# Reshaping a nanobody interface against a Pisolithus protein

The starting design was a 116-residue nanobody (VHH) set against a helix, strands and neighbouring loops of a heterokaryon incompatibility domain-containing protein from Pisolithus. All structures and binding effects described here came from computation, not experiment.

Target, possibly one domain of the full protein: MKLLNVEAVLDQDKGITHARPEIITELDDQTTRYAILSHRWGAEVSYEEMIGLMKMEEHEREEIRQRQGYRKIIKSCEQAMKDGYKWLWNDTCCIDKRSSSELSEAINSIFRWYRNAQVCYTYLHDLDRPTLPPR

Starting nanobody: EVQLQASGGGLVQAGGSLRLSCAASRSLRSILISGWYRQAPGKQRELVASILHTGMTYYPDSVKGRFAISRDNAENTVYLQMNSLKPEDTAVYYCNTLASSRRDFWGQGTQVTVSS

Predicted complex (target, then binder):
Amino acid sequence: MKLLNVEAVLDQDKGITHARPEIITELDDQTTRYAILSHRWGAEVSYEEMIGLMKMEEHEREEIRQRQGYRKIIKSCEQAMKDGYKWLWNDTCCIDKRSSSELSEAINSIFRWYRNAQVCYTYLHDLDRPTLPPR
Amino acid sequence: EVQLQASGGGLVQAGGSLRLSCAASRSLRSILISGWYRQAPGKQRELVASILHTGMTYYPDSVKGRFAISRDNAENTVYLQMNSLKPEDTAVYYCNTLASSRRDFWGQGTQVTVSS
């Protein structure tokens, strides 16, 4: 599964960019501790938009950063860091829907990915109180 | 104890439709994901539809465009609308719900038989 690197996403949002790891990494859901963001709010951000954000012209980048979908990702990364998670999953930006193999994997694995998550953030204004019980 | 009751199966001719229902015996707190699985004799159980608490749905290619999952929270019921049914869709269909308590709830199966 593809996972957002919480620290890399927050650094990129603050304009801190170096030869850093990619903001999205392929990891194994059975051996990785991660949070899930399961909330949809307004205009979402796709995989392609998320990975391409820093290569866009300023006006395109700013349009994406103003989307509620982008703001929820940032707030969820902040909560994940506070909760001690390095990795965050989100269905809109962690699945490359242009790839038929990734889409097929997601379809066949989505129940397991939710089951194996350490926490699920399902409500943006309650990001300090996740809905998933402890394992 | 929460119990899931699957119903709506039966015998139908190819090209026909069925609507499966999965009713919970009482309201489940903090549902994360619900889904429908099917199992034909001698085969592994396979996922045919899932619905997240956000309303997002996922389908394998074998049923995409023919099956539609939905949820009625007021009735604590998950539905599977099956259209353009094929003999290959013949199986026992099971519903499943994952709650935030990390408990999986499974319904008893309902038989769907699609004849030529």
């Amino acid at each position: 599964m593809k996972l957002l690197n919480v620290e890399a996403v927050l650094d990129q949002d603050k304009g801190i960019t170096h030869a850093r790891p990619e903001i999205i990494t392929e990891l194994d859901d059975q051996t990785t501790r991660y949070a899930i963001l399961s909330h949809r709010w307004g205009a979402e951000v796709s995989y392609e938009e998320m990975i391409g954000l820093m290569k866009m012209e300023e006006h395109e980048r700013e349009e994406i950063r103003q989307r509620q979908g982008y703001r929820k990702i940032i707030k969820s990364c902040e909560q994940a860091m506070k909760d001690g998670y390095k990795w965050l999953w989100n269905d809109t930006c962690c699945i490359d829907k242009r790839s038929s193999s990734e889409l097929s994997e997601a379809i066949n694995s989505i129940f397991r990915w939710y089951r194996n998550a350490q926490v699920c953030y399902t409500y943006l204004h309650d990001l300090d109180r996740p809905t998933l019980p402890p394992r | 104890e929460v119990q899931l009751q699957a119903s709506g199966g039966g015998l139908v001719q190819a090209g026909g439709s069925l609507r499966l229902s999965c009713a919970a015996s009482r309201s489940l707190r903090s549902i994360l994901i619900s889904g429908w699985y099917r199992q034909a004799p001698g085969k592994q159980r396979e996922l045919v539809a899932s619905i997240l608490h956000t309303g997002m749905t996922y389908y394998p290619d074998s049923v995409k465009g023919r099956f539609a999952i939905s949820r009625d929270n007021a009735e604590n019921t998950v539905y599977l609308q099956m259209n353009s049914l094929k003999p290959e869709d013949t199986a026992v269909y099971y519903c499943n719900t994952l709650a935030s308590s990390r408990r999986d709830f499974w319904g008893q199966g309902t038989q769907v038989t699609v004849s030529s």

Numbering runs sequentially along each chain, not by an antibody scheme. The binder's Leu32, Ile33, Leu47, Leu52 and Leu98 covered a hydrophobic helical patch formed by target Ile110, Phe111 and Tyr114. CDR2 also reached target Ser38, His39, Arg40 and Asp91, while Asp104 in CDR3 formed a salt bridge with target Arg115. This design was the first running best.

## 1. H53L/M56L/Y58L

Predicted engagement of the target by the H53L/M56L/Y58L variant intensified. In CDR2, Leu53 gave up histidine's hydrogen bond to the target Ser38 backbone and lay against Ser38 and Arg40. Binder Leu56 settled onto target Asp91 and Lys97, where methionine had made only glancing contact. Binder Leu58 lost tyrosine's hydrogen bond to target Asp91 but added Ala106 to its contacts with Ile107 and Ile110.

Better nonpolar packing may have outweighed the lost hydrogen bonds, though no single mutation could be credited. All three were carried forward.

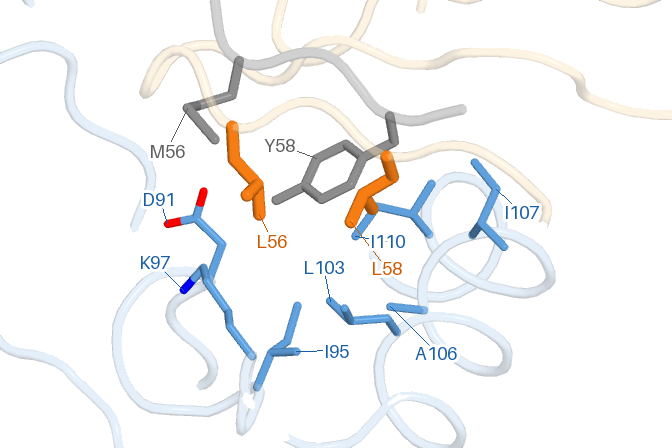
Y58L and M56L near target Asp91, Lys97, Ala106, Ile107 and Ile110, with old side chains gray, new ones orange and target residues blue. Dashes in these pictures mark polar contacts in a single prediction; a bond that most other predictions lack is treated as absent in the text.

## 2. L56A/D104W

Carrying L56A/D104W, the binder formed a far weaker modelled interaction than the running best. Its Ala56 lost target Lys97 and scarcely reached Asp91. In CDR3, Trp104 leaned on target Phe111 but could not replace the salt bridge to Arg115. Losing packing at one site and charge pairing at another probably cost more than the new ring supplied, and both mutations were dropped.

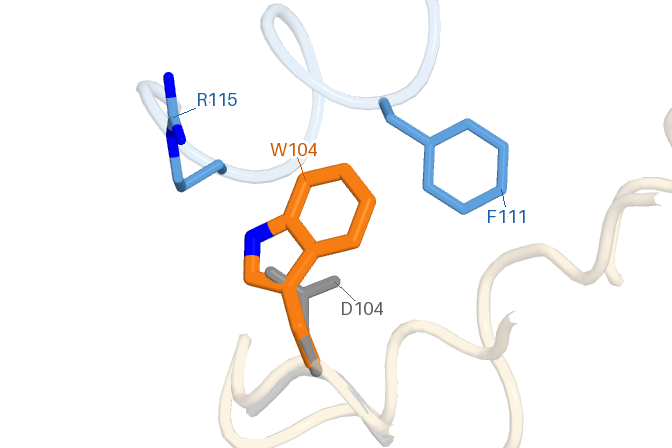
D104W beside target Phe111 and Arg115.

## 3. L32F/L98K

With L32F/L98K, predicted binding deteriorated sharply. Leu32 in CDR1 had contacted target Tyr114 and Cys120, and Leu98 in CDR3 had covered target Phe111 and Tyr114. The variant could not be placed reliably, so its contacts were unknown. A charge against those aromatic rings, or crowding by phenylalanine, could have been responsible. Neither mutation was kept.

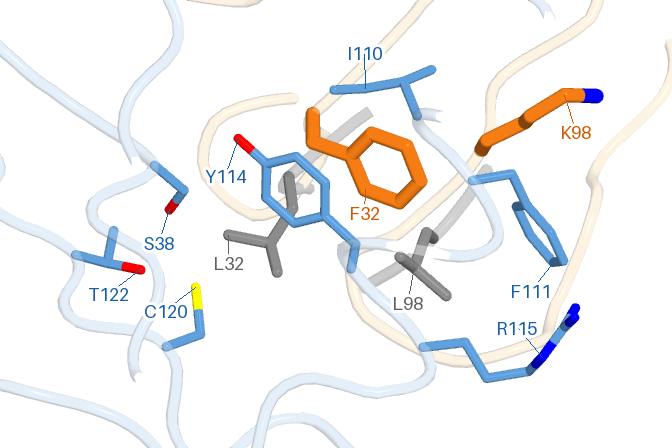
L32F and L98K near target Phe111, Tyr114 and Cys120.

## 4. R29K/T54H/L58K

Computed affinity after R29K/T54H/L58K was greatly reduced, and the variant was discarded. Binder Arg29 had only grazed target Leu124, binder Thr54 had hydrogen-bonded to target Asp91, and binder Leu58 had rested on the target helix. No dependable bound structure emerged for comparison. Plausibly, lysine suited the nonpolar helix poorly, or histidine was too large for threonine's site.

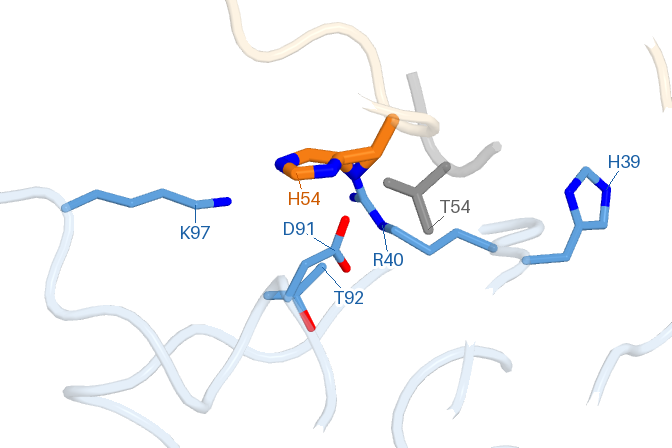
T54H among target His39, Arg40 and Asp91.

## 5. S50L/R102L

The prediction for S50L/R102L read as a probable loss in affinity. Leu50 in CDR2 made fuller contact with target Ile107 and Phe111 than serine had, but binder Leu47, Leu52 and Leu58 each lost contact with part of that helix. In CDR3, Leu102 touched target Pro133 in place of arginine's hydrogen bonds to the Ala117 and Gln118 backbone. Either displaced neighbours or the missing bonds could explain the result. The running best stood.

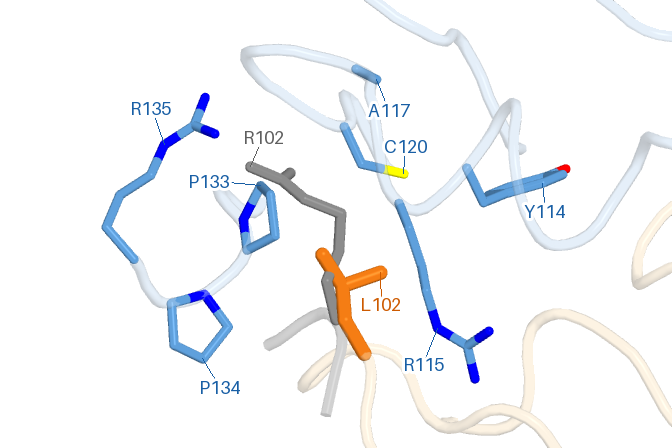
R102L near target Arg115, Ala117 and Pro133.

## 6. I33L/S34L

Modelled engagement by the I33L/S34L variant persisted essentially unchanged. In CDR1, Leu33 kept target Ile110 and Phe111 and added Tyr114, while binder Leu52 lost that same tyrosine. Binder position 34 still only brushed target Phe111. Packing seemed to have been redistributed without net benefit, and the pair was not adopted.

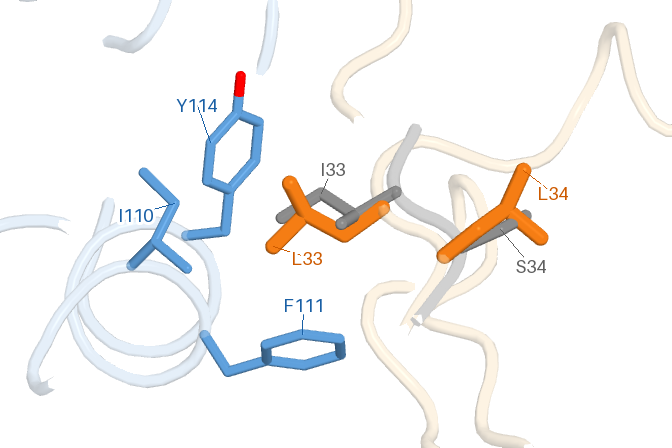
I33L and S34L beside target Ile110, Phe111 and Tyr114.

## 7. L53S/L98W

Carrying L53S/L98W, the binder was predicted to interact more weakly than the running best. Its Ser53 gained a hydrogen bond to target Ser38 but surrendered leucine's packing against Ser38 and Arg40. Binder Trp98 contacted target Phe111 and Arg115, and both it and binder Leu52 were out of contact with target Tyr114. Uncovering that tyrosine may have contributed to the decline. Both mutations were set aside.

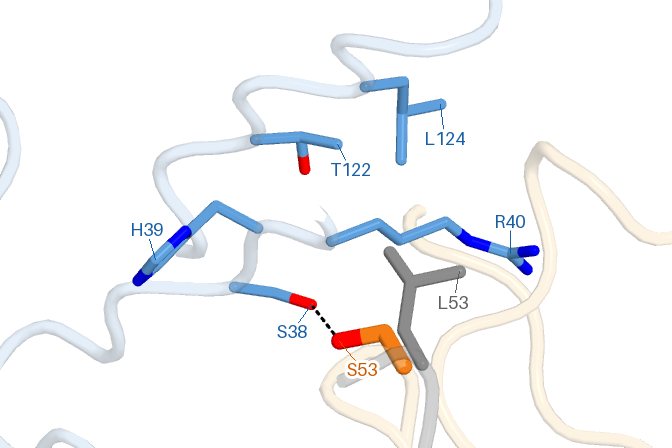
L53S near target Ser38, His39 and Arg40.

## 8. L52I/L58I/L98F

For L52I/L58I/L98F, computed binding deteriorated relative to the running best. Binder Ile52 retained target Asp91 but lost Ile110 and Tyr114, and binder Ile58 also lost Ile110. The binder's Phe98 kept its aromatic partners and added target Arg115. Isoleucine branches closer to the backbone than leucine, which may have left CDR2 fitting the helix less well. None of the mutations advanced.

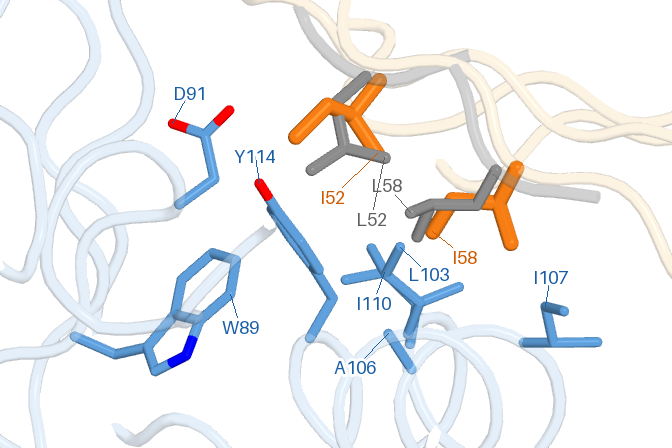
L58I and L52I near target Asp91, Ile107, Ile110 and Tyr114.

## 9. L56Q/N96Y

Predicted affinity after L56Q/N96Y was reduced. Binder Gln56 preserved packing against target Asp91 and Lys97 and hydrogen-bonded to both. Tyr96 in CDR3 stayed on target Phe111 and added a hydrogen bond to Arg115. These contacts did not explain the loss, although polar groups generally pay a price for shedding water that new bonds may not repay. The running best was retained.

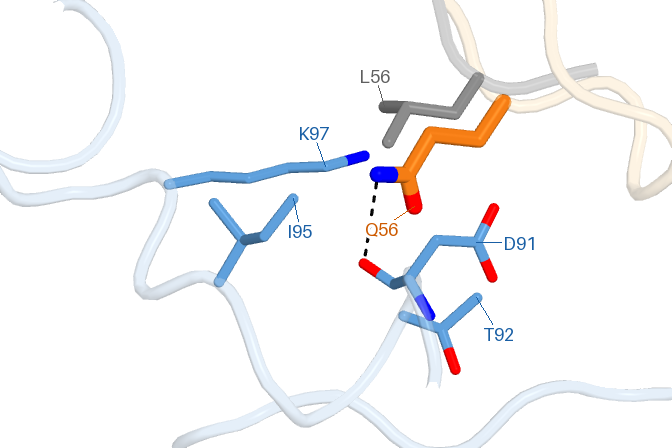
L56Q beside target Asp91 and Lys97.

## 10. L53W/S101T

The prediction for L53W/S101T suggested no real difference. Binder Trp53 held target Arg40 but lost Ser38. In CDR3, Thr101 met target Ala117, where serine had had no lasting partner, while neighbouring binder Arg102 lost its backbone hydrogen bonds. Gains and losses may have cancelled, and neither mutation was kept.

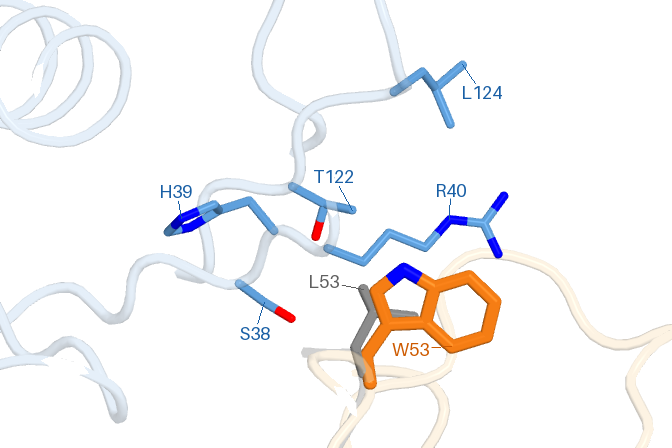
L53W near target Ser38, Arg40 and Leu124.

## 11. S34A/T54S

Computed engagement of the target by the S34A/T54S variant intensified. Binder Ser54 kept the hydrogen bond to target Asp91, formed backbone-to-backbone bonds with His39 and Trp41, and made further polar and packing contact with Trp41. Binder Ala34, like serine before it, hardly met target Phe111.

Removing threonine's methyl group may have let CDR2 approach the target backbone, though a contribution from Ala34 could not be excluded. Both mutations joined the running best.

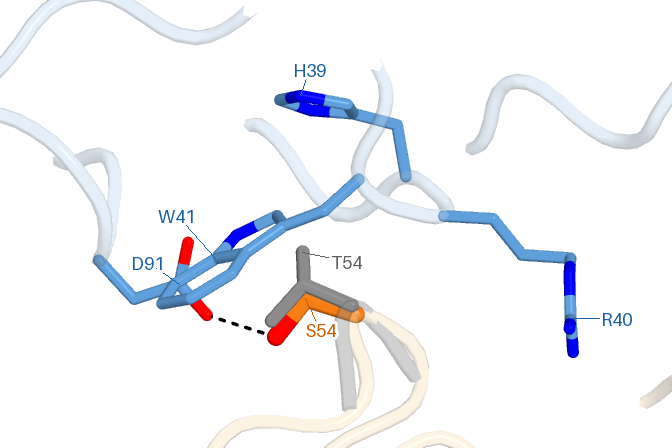
T54S among target His39, Arg40, Trp41 and Asp91.

## 12. L58I/S100R

Carrying L58I/S100R, the binder formed a weaker predicted interaction than the running best. Its Ile58 held target Ile107 but lost Ala106 and Ile110, and framework Leu47 came away from target Phe111. Arg100 in CDR3 reached target Thr122, whereas serine had skimmed Pro133. As in variant 8, isoleucine at binder position 58 covered less of the helix, suggesting that leucine's shape mattered. The pair was dropped.

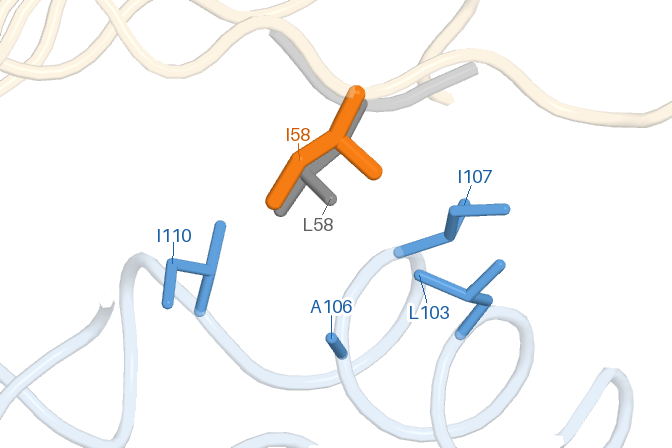
L58I beside target Ala106, Ile107 and Ile110.

## 13. L52S/D104E

With L52S/D104E, modelled binding improved. Binder Ser52 traded leucine's packing against target Asp91, Ile110 and Tyr114 for a hydrogen bond to Asp91. Binder Glu104 maintained the salt bridge to target Arg115 with a longer side chain. A small hydroxyl may have suited the acidic Asp91 better, or glutamate may have eased the bridge geometry.

Both mutations were carried forward. In this structure, binder Arg29 lay close to target Arg40, bringing two positive charges together.

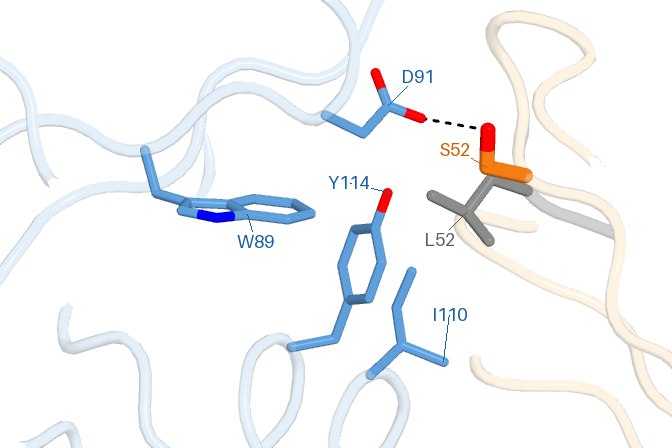
L52S near target Asp91, Ile110 and Tyr114.

## 14. L56I/R102Y/E104M

Expected affinity after L56I/R102Y/E104M was reduced. Binder Ile56 kept target Asp91 but exchanged Lys97 for Thr92. In CDR3, Tyr102 contacted target Cys120 without arginine's bonds to the Ala117 and Gln118 backbone, and Met104 replaced the salt bridge with packing against target Phe111. Nonpolar contact seemed a poor substitute for these polar anchors, and the running best stayed.

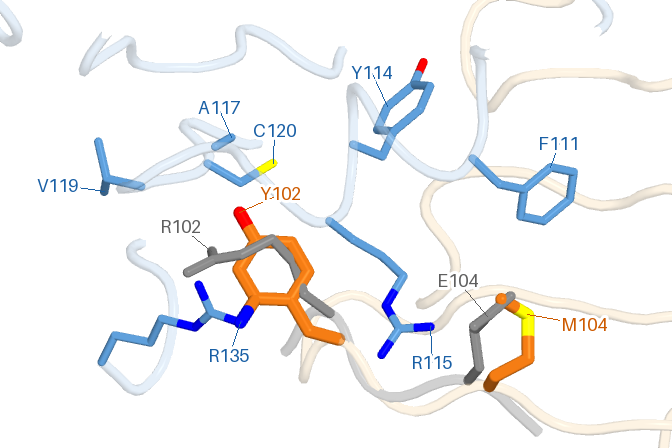
R102Y and E104M near target Phe111, Arg115, Ala117 and Cys120.

## 15. I33R/S52K

The prediction for I33R/S52K pointed to a large loss in affinity. Binder Ile33 had nestled against target Ile110, Phe111 and Tyr114, and binder Ser52 had bonded to target Asp91. The variant yielded no trustworthy binding geometry. Arginine in the hydrophobic patch was a likely liability, and lysine may have been too long for its site despite the nearby acid. Both were discarded.

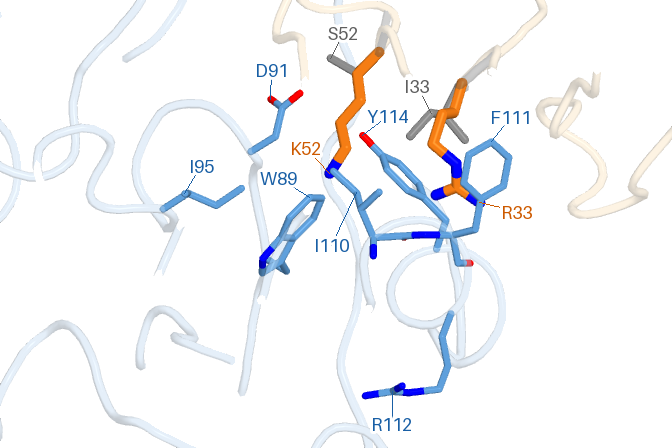
I33R and S52K, overlaid on the earlier design's pose, near target Asp91, Ile110, Phe111 and Tyr114.

## 16. R29D/L98V

Predicted engagement by the R29D/L98V variant intensified. Asp29 in CDR1 formed a salt bridge with target Arg40 and lay against Arg40 and Leu124. Binder Val98 preserved leucine's contacts with target Phe111, Tyr114 and Arg115. Binder Ser50, Leu53 and Glu104 also gained packing against target Phe111, Leu124 and Arg115, respectively.

Turning repulsion into attraction offered the simplest explanation, although the charge reversal was not tested alone. Both mutations entered the running best.

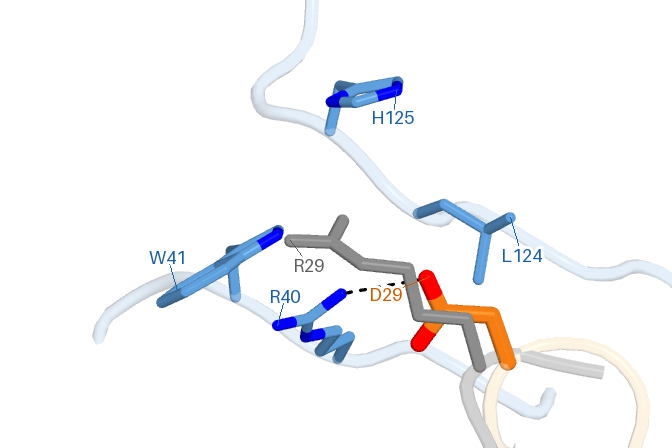
R29D beside target Arg40 and Leu124.

## 17. L56M/V98L

Carrying L56M/V98L, the binder formed a modelled interaction that roughly matched the running best. Its Met56 kept target Asp91 and Lys97 and added Ile95. Binder Leu98 met the same partners as valine, while binder Ser50 and Glu104 lost their newly gained packing. Both mutated sites appeared to tolerate these similar hydrophobic residues, but the mutations were not adopted.

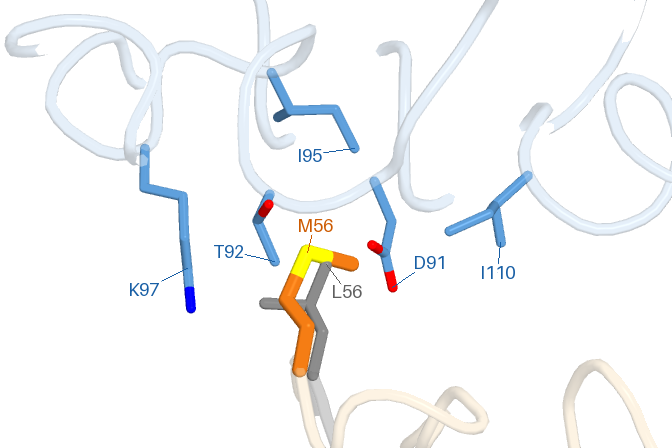
L56M near target Asp91, Ile95 and Lys97.

## The resulting design

Variant 16 was the overall best, combining R29D/S34A/L52S/H53L/T54S/M56L/Y58L/L98V/D104E. It was predicted to bind far better than the starting design, with a confidently modelled interface.

Final nanobody: EVQLQASGGGLVQAGGSLRLSCAASRSLDSILIAGWYRQAPGKQRELVASISLSGLTLYPDSVKGRFAISRDNAENTVYLQMNSLKPEDTAVYYCNTVASSRREFWGQGTQVTVSS

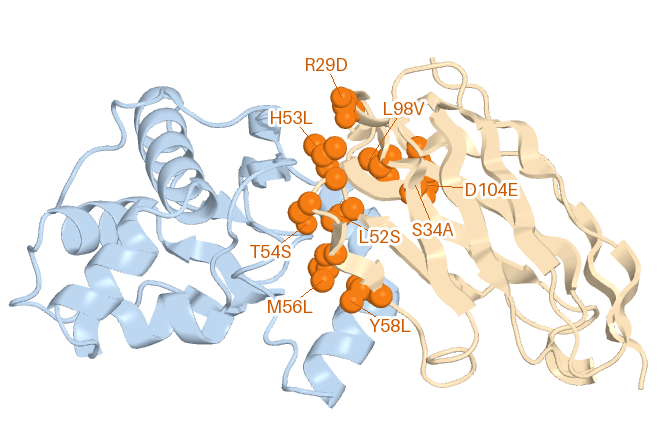
The whole final complex, with the target pale blue, the binder pale orange and side chains that differ from the start as orange spheres.

## What this target wanted from a binder

Because mutations were made in groups, preferences at single positions remained inferences. The predictions favored aliphatic cover for the target helix from Ala106 to Tyr114: leucine at binder positions 32 and 58, isoleucine or leucine at 33, and valine or leucine at 98. Framework Tyr37 and Leu47 supported this patch.

In CDR2, they favored small serines at 52 and 54 to hydrogen-bond with target Asp91, with Ser54 also pairing with the target His39 backbone. Beside these, binder position 53 suited a sizeable hydrophobic residue, and 56 suited leucine or methionine. Around the edge, they favored acidic binder residues at 29 and 104 opposite target Arg40 and Arg115, and binder Arg102 against the target backbone at Ala117 and Gln118.

The predictions disfavored variants that put positive charges at binder positions 33, 58 or 98, aromatic rings at 98, isoleucine at 58, or hydrophobic replacements at 102 and 104. Extra contacts alone did not ensure better predicted binding: the favored designs matched each part of the target in size, shape and charge.